A methionine on a surface loop marks this binding site, which also takes in an arginine-rich helix and a neighbouring strand. The target is a BON domain-containing protein from Paraburkholderia, possibly just one domain of it.

Target sequence: MLASDVRRALVRTPGLNSMNIQVRVRGGIVTLTGSVPQHSQIARAGNAARSVRGVRAVTNRLTLRTGPGGAR

Starting minibinder, 85 residues: SAAEREKREILDIMLEMLGQILGPQYAERGREFLAKNGMTKEAGLAYLRLVRNDKALSPEQREEVSEAIDNLREAIDMVEAEADQ

Co-folded model of the target and the binder:
């Protein structure tokens, strides 16, 4: 339930590519792992997750995506 | 069950994400595909593989679909693993 609420919030966040973001929730603490194509999206994802009702804290482990489209 | 409901929500969220990243037609086609084939992990993965084979995608878009396949598999596998505890 809370994990799905967080996943949905990420998908609906403007300017956030959530294609490679994994969400784990334990005890109201959300852990974000994976990568995003732009540095600004790391904070954006954390803020979106933190804004979900019931989230007590966010551990943001997102990194900047590497590869043909992400490393530039 | 709670696990089955969460799996269906993961599939619905995946389709919404595809619509936002690739265009709304991919979400609509995906909803039709799952309606015909079931709201299952296997059907969701099959649809994403069909999308990955779409010649209209750029190489970058094709890689994003490959990432979506891995993300869907991992998300549903996590739900199933937690349900077995």

The binder meets the target with helices 1 and 4. Each variant is built on, and compared with, the best design so far, called the template. All structures and binding effects here are computed, and none is an experimental measurement.

What follows from pairing E6W with M78I? In the binder, Glu6 on helix 1 forms a salt bridge with target Arg7, and Met78 on helix 4 rests against target Arg24.

Prediction: The pair is very harmful. No reliable bound arrangement emerges. Losing the salt bridge may contribute, but the two edits cannot be judged separately.

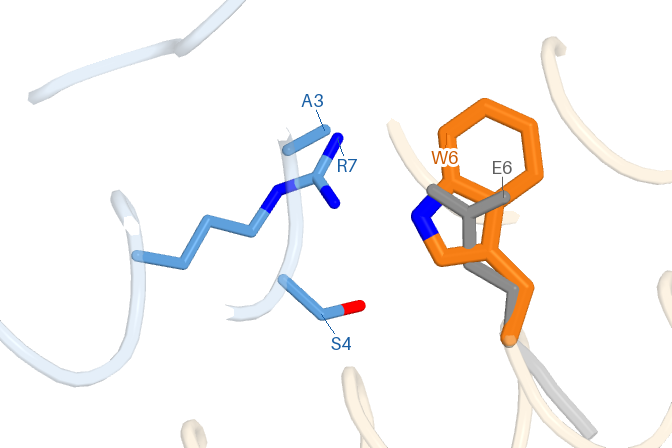
E6W laid onto the template's pose, with the old side chain gray, the new one orange, and target Ala3, Ser4 and Arg7 blue. Each close-up shows one of several predicted models, with close polar atoms joined by dashes; only those that persist from model to model count as bonds in the text.

Binder Asn71, on helix 4, hydrogen-bonds to the backbone of target Met19 and Ile21. How does N71L fare?

Prediction: It does great harm, leaving the binder's placement uncertain. Leucine is similar in size, but its side chain cannot hydrogen-bond, which probably leaves the target's backbone groups without a partner.

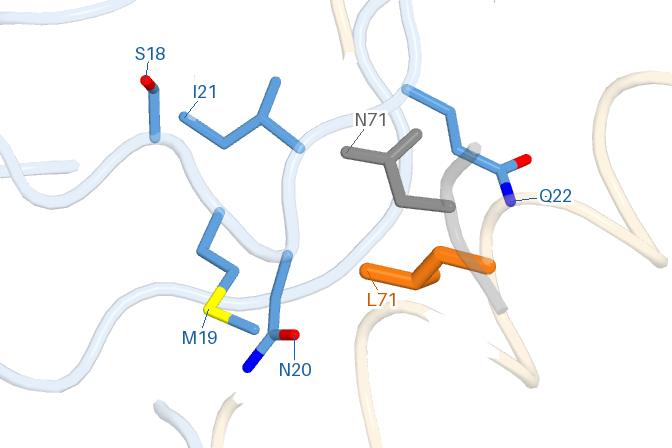
N71L beside target residues Ser18 through Gln22.

What happens with E16D and E63Q together? Binder Glu16, on helix 1, makes salt bridges with target Arg8 and Arg12 and lies against Val11, while binder Glu63, on helix 4, only grazes target Arg65.

Prediction: The combination is strongly harmful, and no dependable complex is modelled. The shorter aspartate may fail to reach both arginines, though E63Q could share the blame.

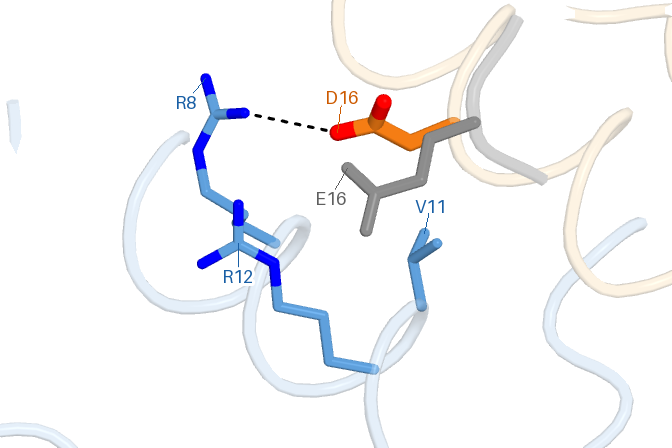
E16D with target Arg8, Val11 and Arg12.

Binder Glu60, on helix 4, has no lasting contact with the target. What does E60Q do?

Prediction: The edit is harmless but brings no gain, so it is not kept. Glutamine makes no steady contact either, suggesting that this charge matters little to the interface.

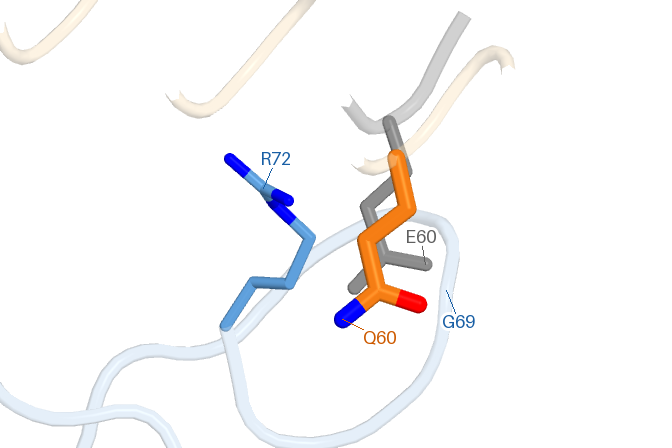
E60Q with target Gly69 and Arg72.

How do D12E and L18V, both on helix 1, affect the design? Binder Asp12 forms a salt bridge with target Arg8, and binder Leu18 brushes target Met19.

Prediction: Together they are harmless, and the template stays. Glu12 has no steady target contact, while Val18 still brushes the methionine. The salt bridge from position 12 therefore seems dispensable.

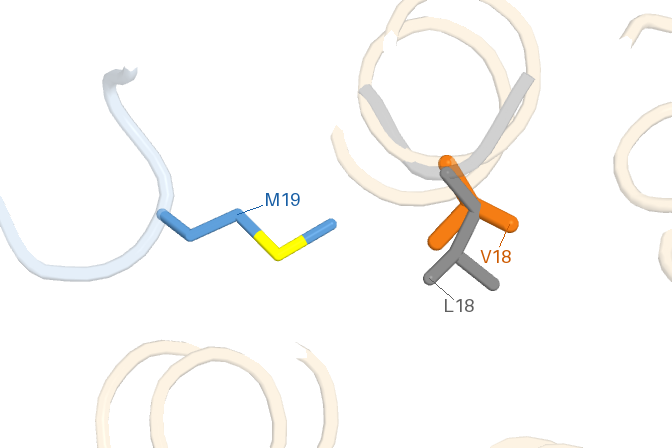
L18V near target Met19.

What if E16D comes with E74D? Binder Glu16 engages target Arg8, Val11 and Arg12, whereas binder Glu74, on helix 4, just reaches target Gln22.

Prediction: Shortening both acids is very harmful, with no trustworthy binding mode. Both variants carrying E16D fare badly, which hints that length matters at position 16, although neither isolates the edit.

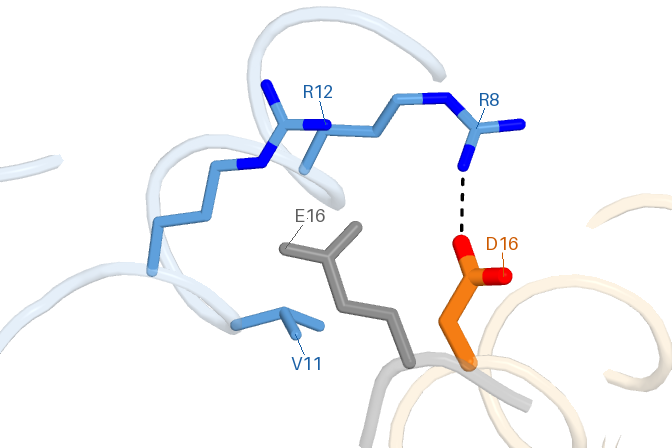
E16D facing target Arg8, Val11 and Arg12.

Binder Ala68, on helix 4, sits against target Met19. What is the effect of A68L?

Prediction: Severe harm results, and the binder cannot be placed with confidence. Alanine probably leaves room for the methionine that a larger side chain takes away, even a hydrophobic one.

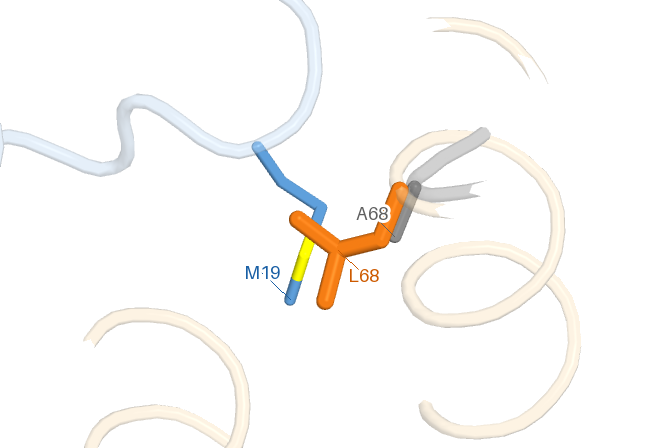
A68L laid onto the template's pose, beside target Met19.

On helix 1, binder Ile10 leans on target Arg7. How does I10Y compare?

Prediction: Tyrosine is highly harmful here. The complex is too uncertain to reveal new contacts, but the large ring may crowd an arginine whose carbon chain suits the more compact isoleucine.

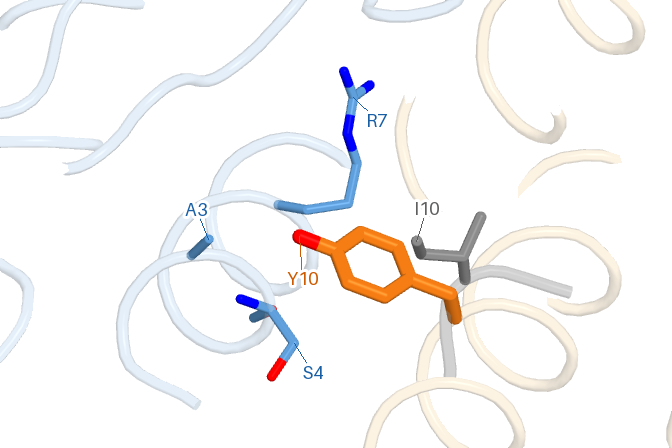
I10Y with target Ala3, Ser4 and Arg7.

What comes of E64Q? Binder Glu64, on helix 4, hydrogen-bonds to target Asn17, touches Met19 and forms a salt bridge with Arg65.

Prediction: The change is harmless, ranking about level with the template, and is not adopted. Gln64 retains only the contact with target Met19, so the two polar interactions appear to add little.

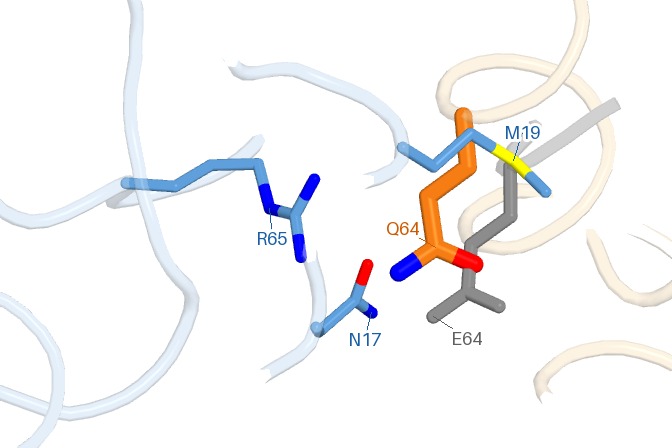
E64Q among target Asn17, Met19 and Arg65.

Binder Ile21, on helix 1, contacts target Asn17 and Met19, and binder Ala68 meets the same methionine. What do I21Y and A68W do together?

Prediction: They are very harmful, giving no credible docked structure. Crowding by tryptophan would agree with the A68L result, but the tyrosine's share is unknown.

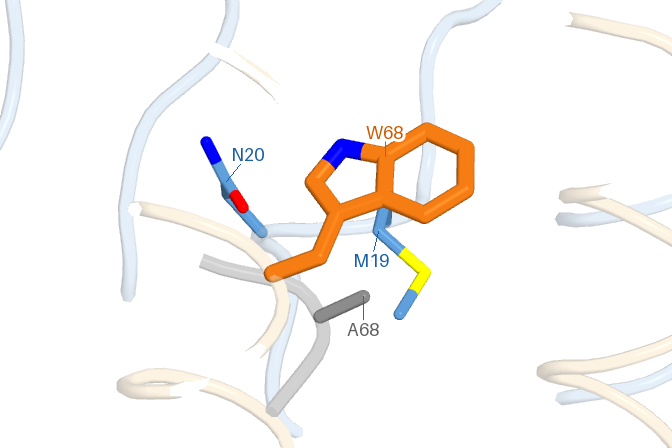
A68W next to target Met19 and Asn20.

How does N71E fare, given that binder Asn71 bonds to the backbone of target Met19 and Ile21?

Prediction: The harm is large, and the bound position is unresolved. Glutamate is longer and, like leucine, lacks a side-chain hydrogen-bond donor. Both results suggest that this backbone needs asparagine's short amide.

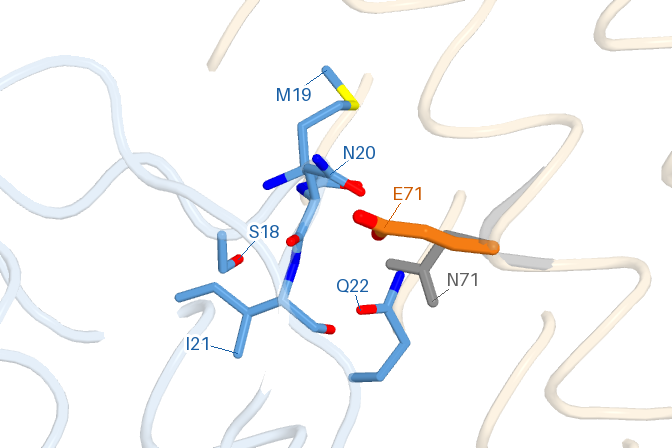
N71E laid onto the template's pose, along target residues Ser18 through Gln22.

Binder Glu16 pairs with target Arg8 and Arg12 while touching Val11. What does E16W bring?

Prediction: This edit is also strongly harmful, with no reliable complex to inspect. Tryptophan removes the charge and adds bulk. Taken with the aspartate variants, this suggests a need for both negative charge and glutamate's reach.

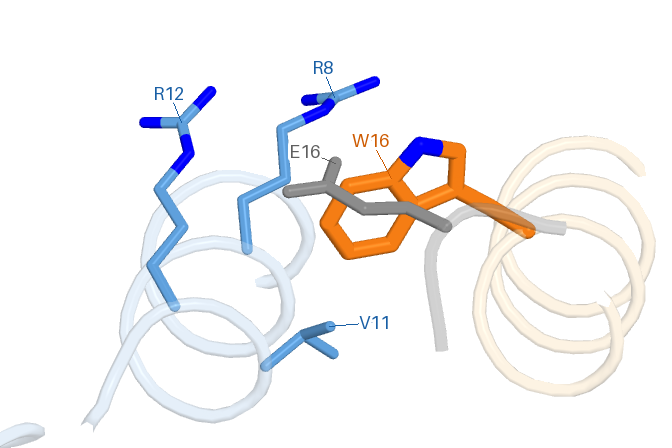
E16W opposite target Arg8, Val11 and Arg12.

What is the effect of I21R, where binder Ile21 lies against target Asn17 and Met19?

Prediction: Arginine is very helpful, and this variant becomes the template. Binder Arg21 keeps both contacts, and binder Glu67 now also touches target Met19. Arginine's long stem may preserve the packing while its charged tip suits the polar loop better than isoleucine does.

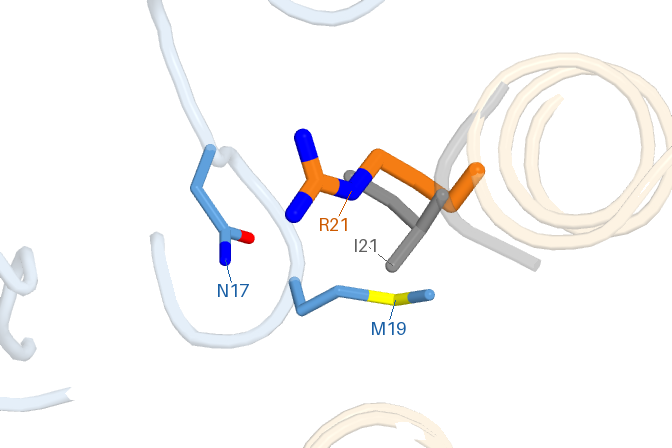
I21R beside target Asn17 and Met19.

Binder Ala75, on helix 4, makes only glancing contact with target Arg7. What happens with A75Q?

Prediction: The edit is greatly helpful and joins I21R in the template. Gln75 lies against target Arg7 and Gln22 and hydrogen-bonds to the backbone of Val23. Binder Gln20, Asn71 and Met78 gain contacts with target Val11, Asn20 and Gln22, respectively. Glutamine probably spans a gap to the strand and helps seat both helices.

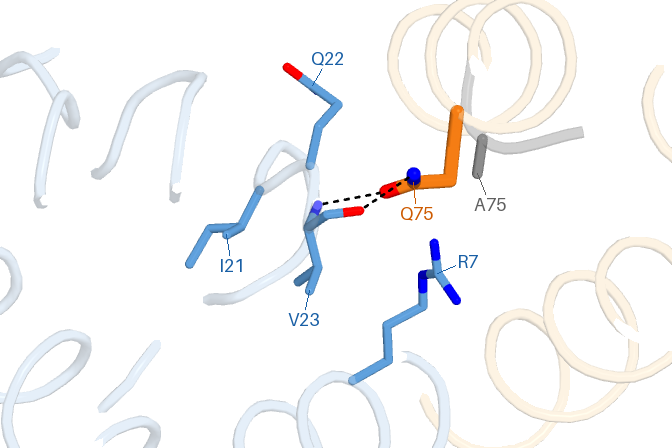
A75Q with target Arg7, Ile21, Gln22 and Val23.

How do Q20K and E64N fare together? In the current template, binder Gln20 on helix 1 touches target Val11, and binder Glu64 touches target Met19.

Prediction: The pair is helpful, and both edits are carried forward. Lys20 and Asn64 keep those contacts, and Asn64 adds a hydrogen bond to target Asn17. Binder Gln75 gains one to target Arg7, while binder Glu74 loses one to target Gln22. The shorter amide may fit the loop well, but neither edit can be credited alone.

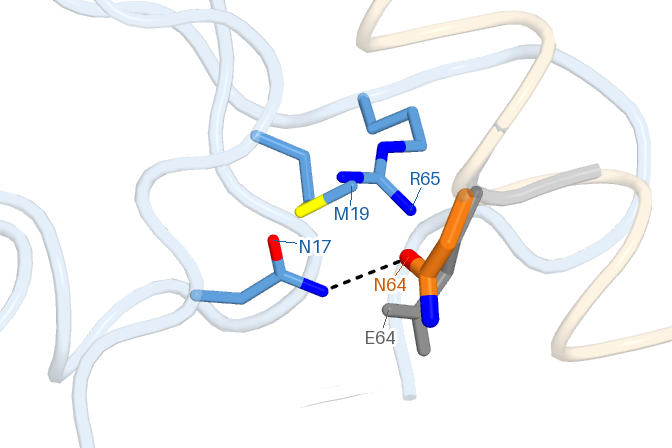
E64N among target Asn17, Met19 and Arg65.

Binder Glu6 now rests on target Met1 and still forms its salt bridge with Arg7. What does E6S do?

Prediction: Serine is very harmful, so the template stands. Ser6 hardly reaches target Met1, and the salt bridge disappears. Binder Gln75 also loses its hydrogen bond to target Arg7, although binder Asn71 gains one to the backbone of target Ile21. Glutamate may hold the arginine in place, which would also fit the poor result of the variant containing E6W.

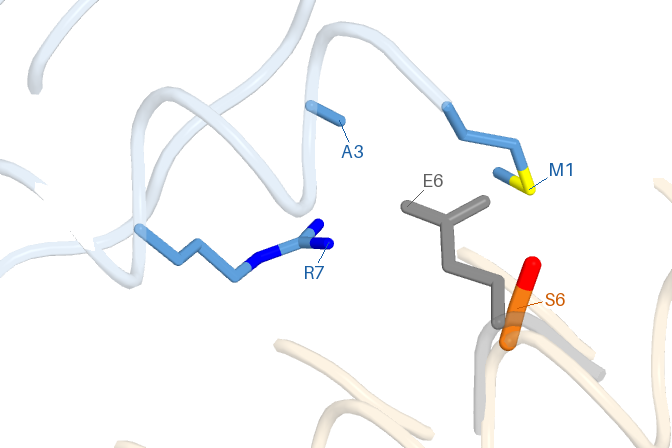
E6S with target Met1, Ala3 and Arg7.

The best design overall carries Q20K, I21R, E64N and A75Q. It ranks far above the start, and its interface is predicted with confidence.

Final sequence: SAAEREKREILDIMLEMLGKRLGPQYAERGREFLAKNGMTKEAGLAYLRLVRNDKALSPEQRENVSEAIDNLREQIDMVEAEADQ

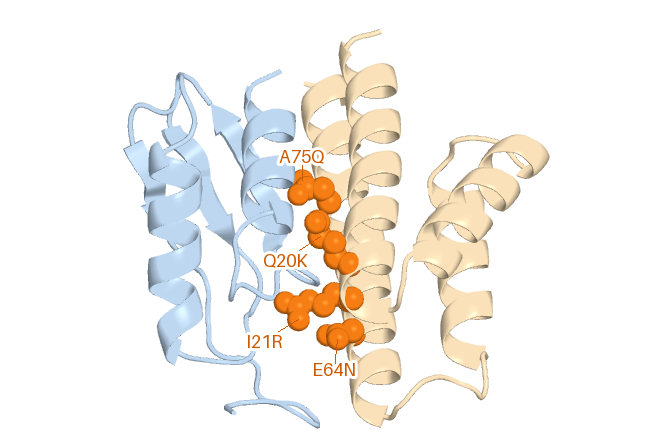
The whole final complex, with the target pale blue, the binder pale orange and the side chains that differ from the start as orange spheres.

Against the target's arginine-rich helix, the predictions favor glutamates at binder positions 6 and 16, pairing with target Arg7 and Arg12. Binder Ile10, Ile13 and Met17 supply the nonpolar packing alongside them. Around target Met19, they favor arginine at binder position 21 and a small alanine at 68, with Asn64 supported only in combination with Lys20. The target's exposed backbone is best met by amides, with binder Asn71 bonding to target Met19 and binder Gln75 to target Val23.

The charges at binder positions 60 and 64 and the salt bridge from 12 appear optional. The predictions argue against adding bulk at 10 or 68, replacing the asparagine at 71, and giving up the charge, or probably the reach, of the glutamates at 6 and 16.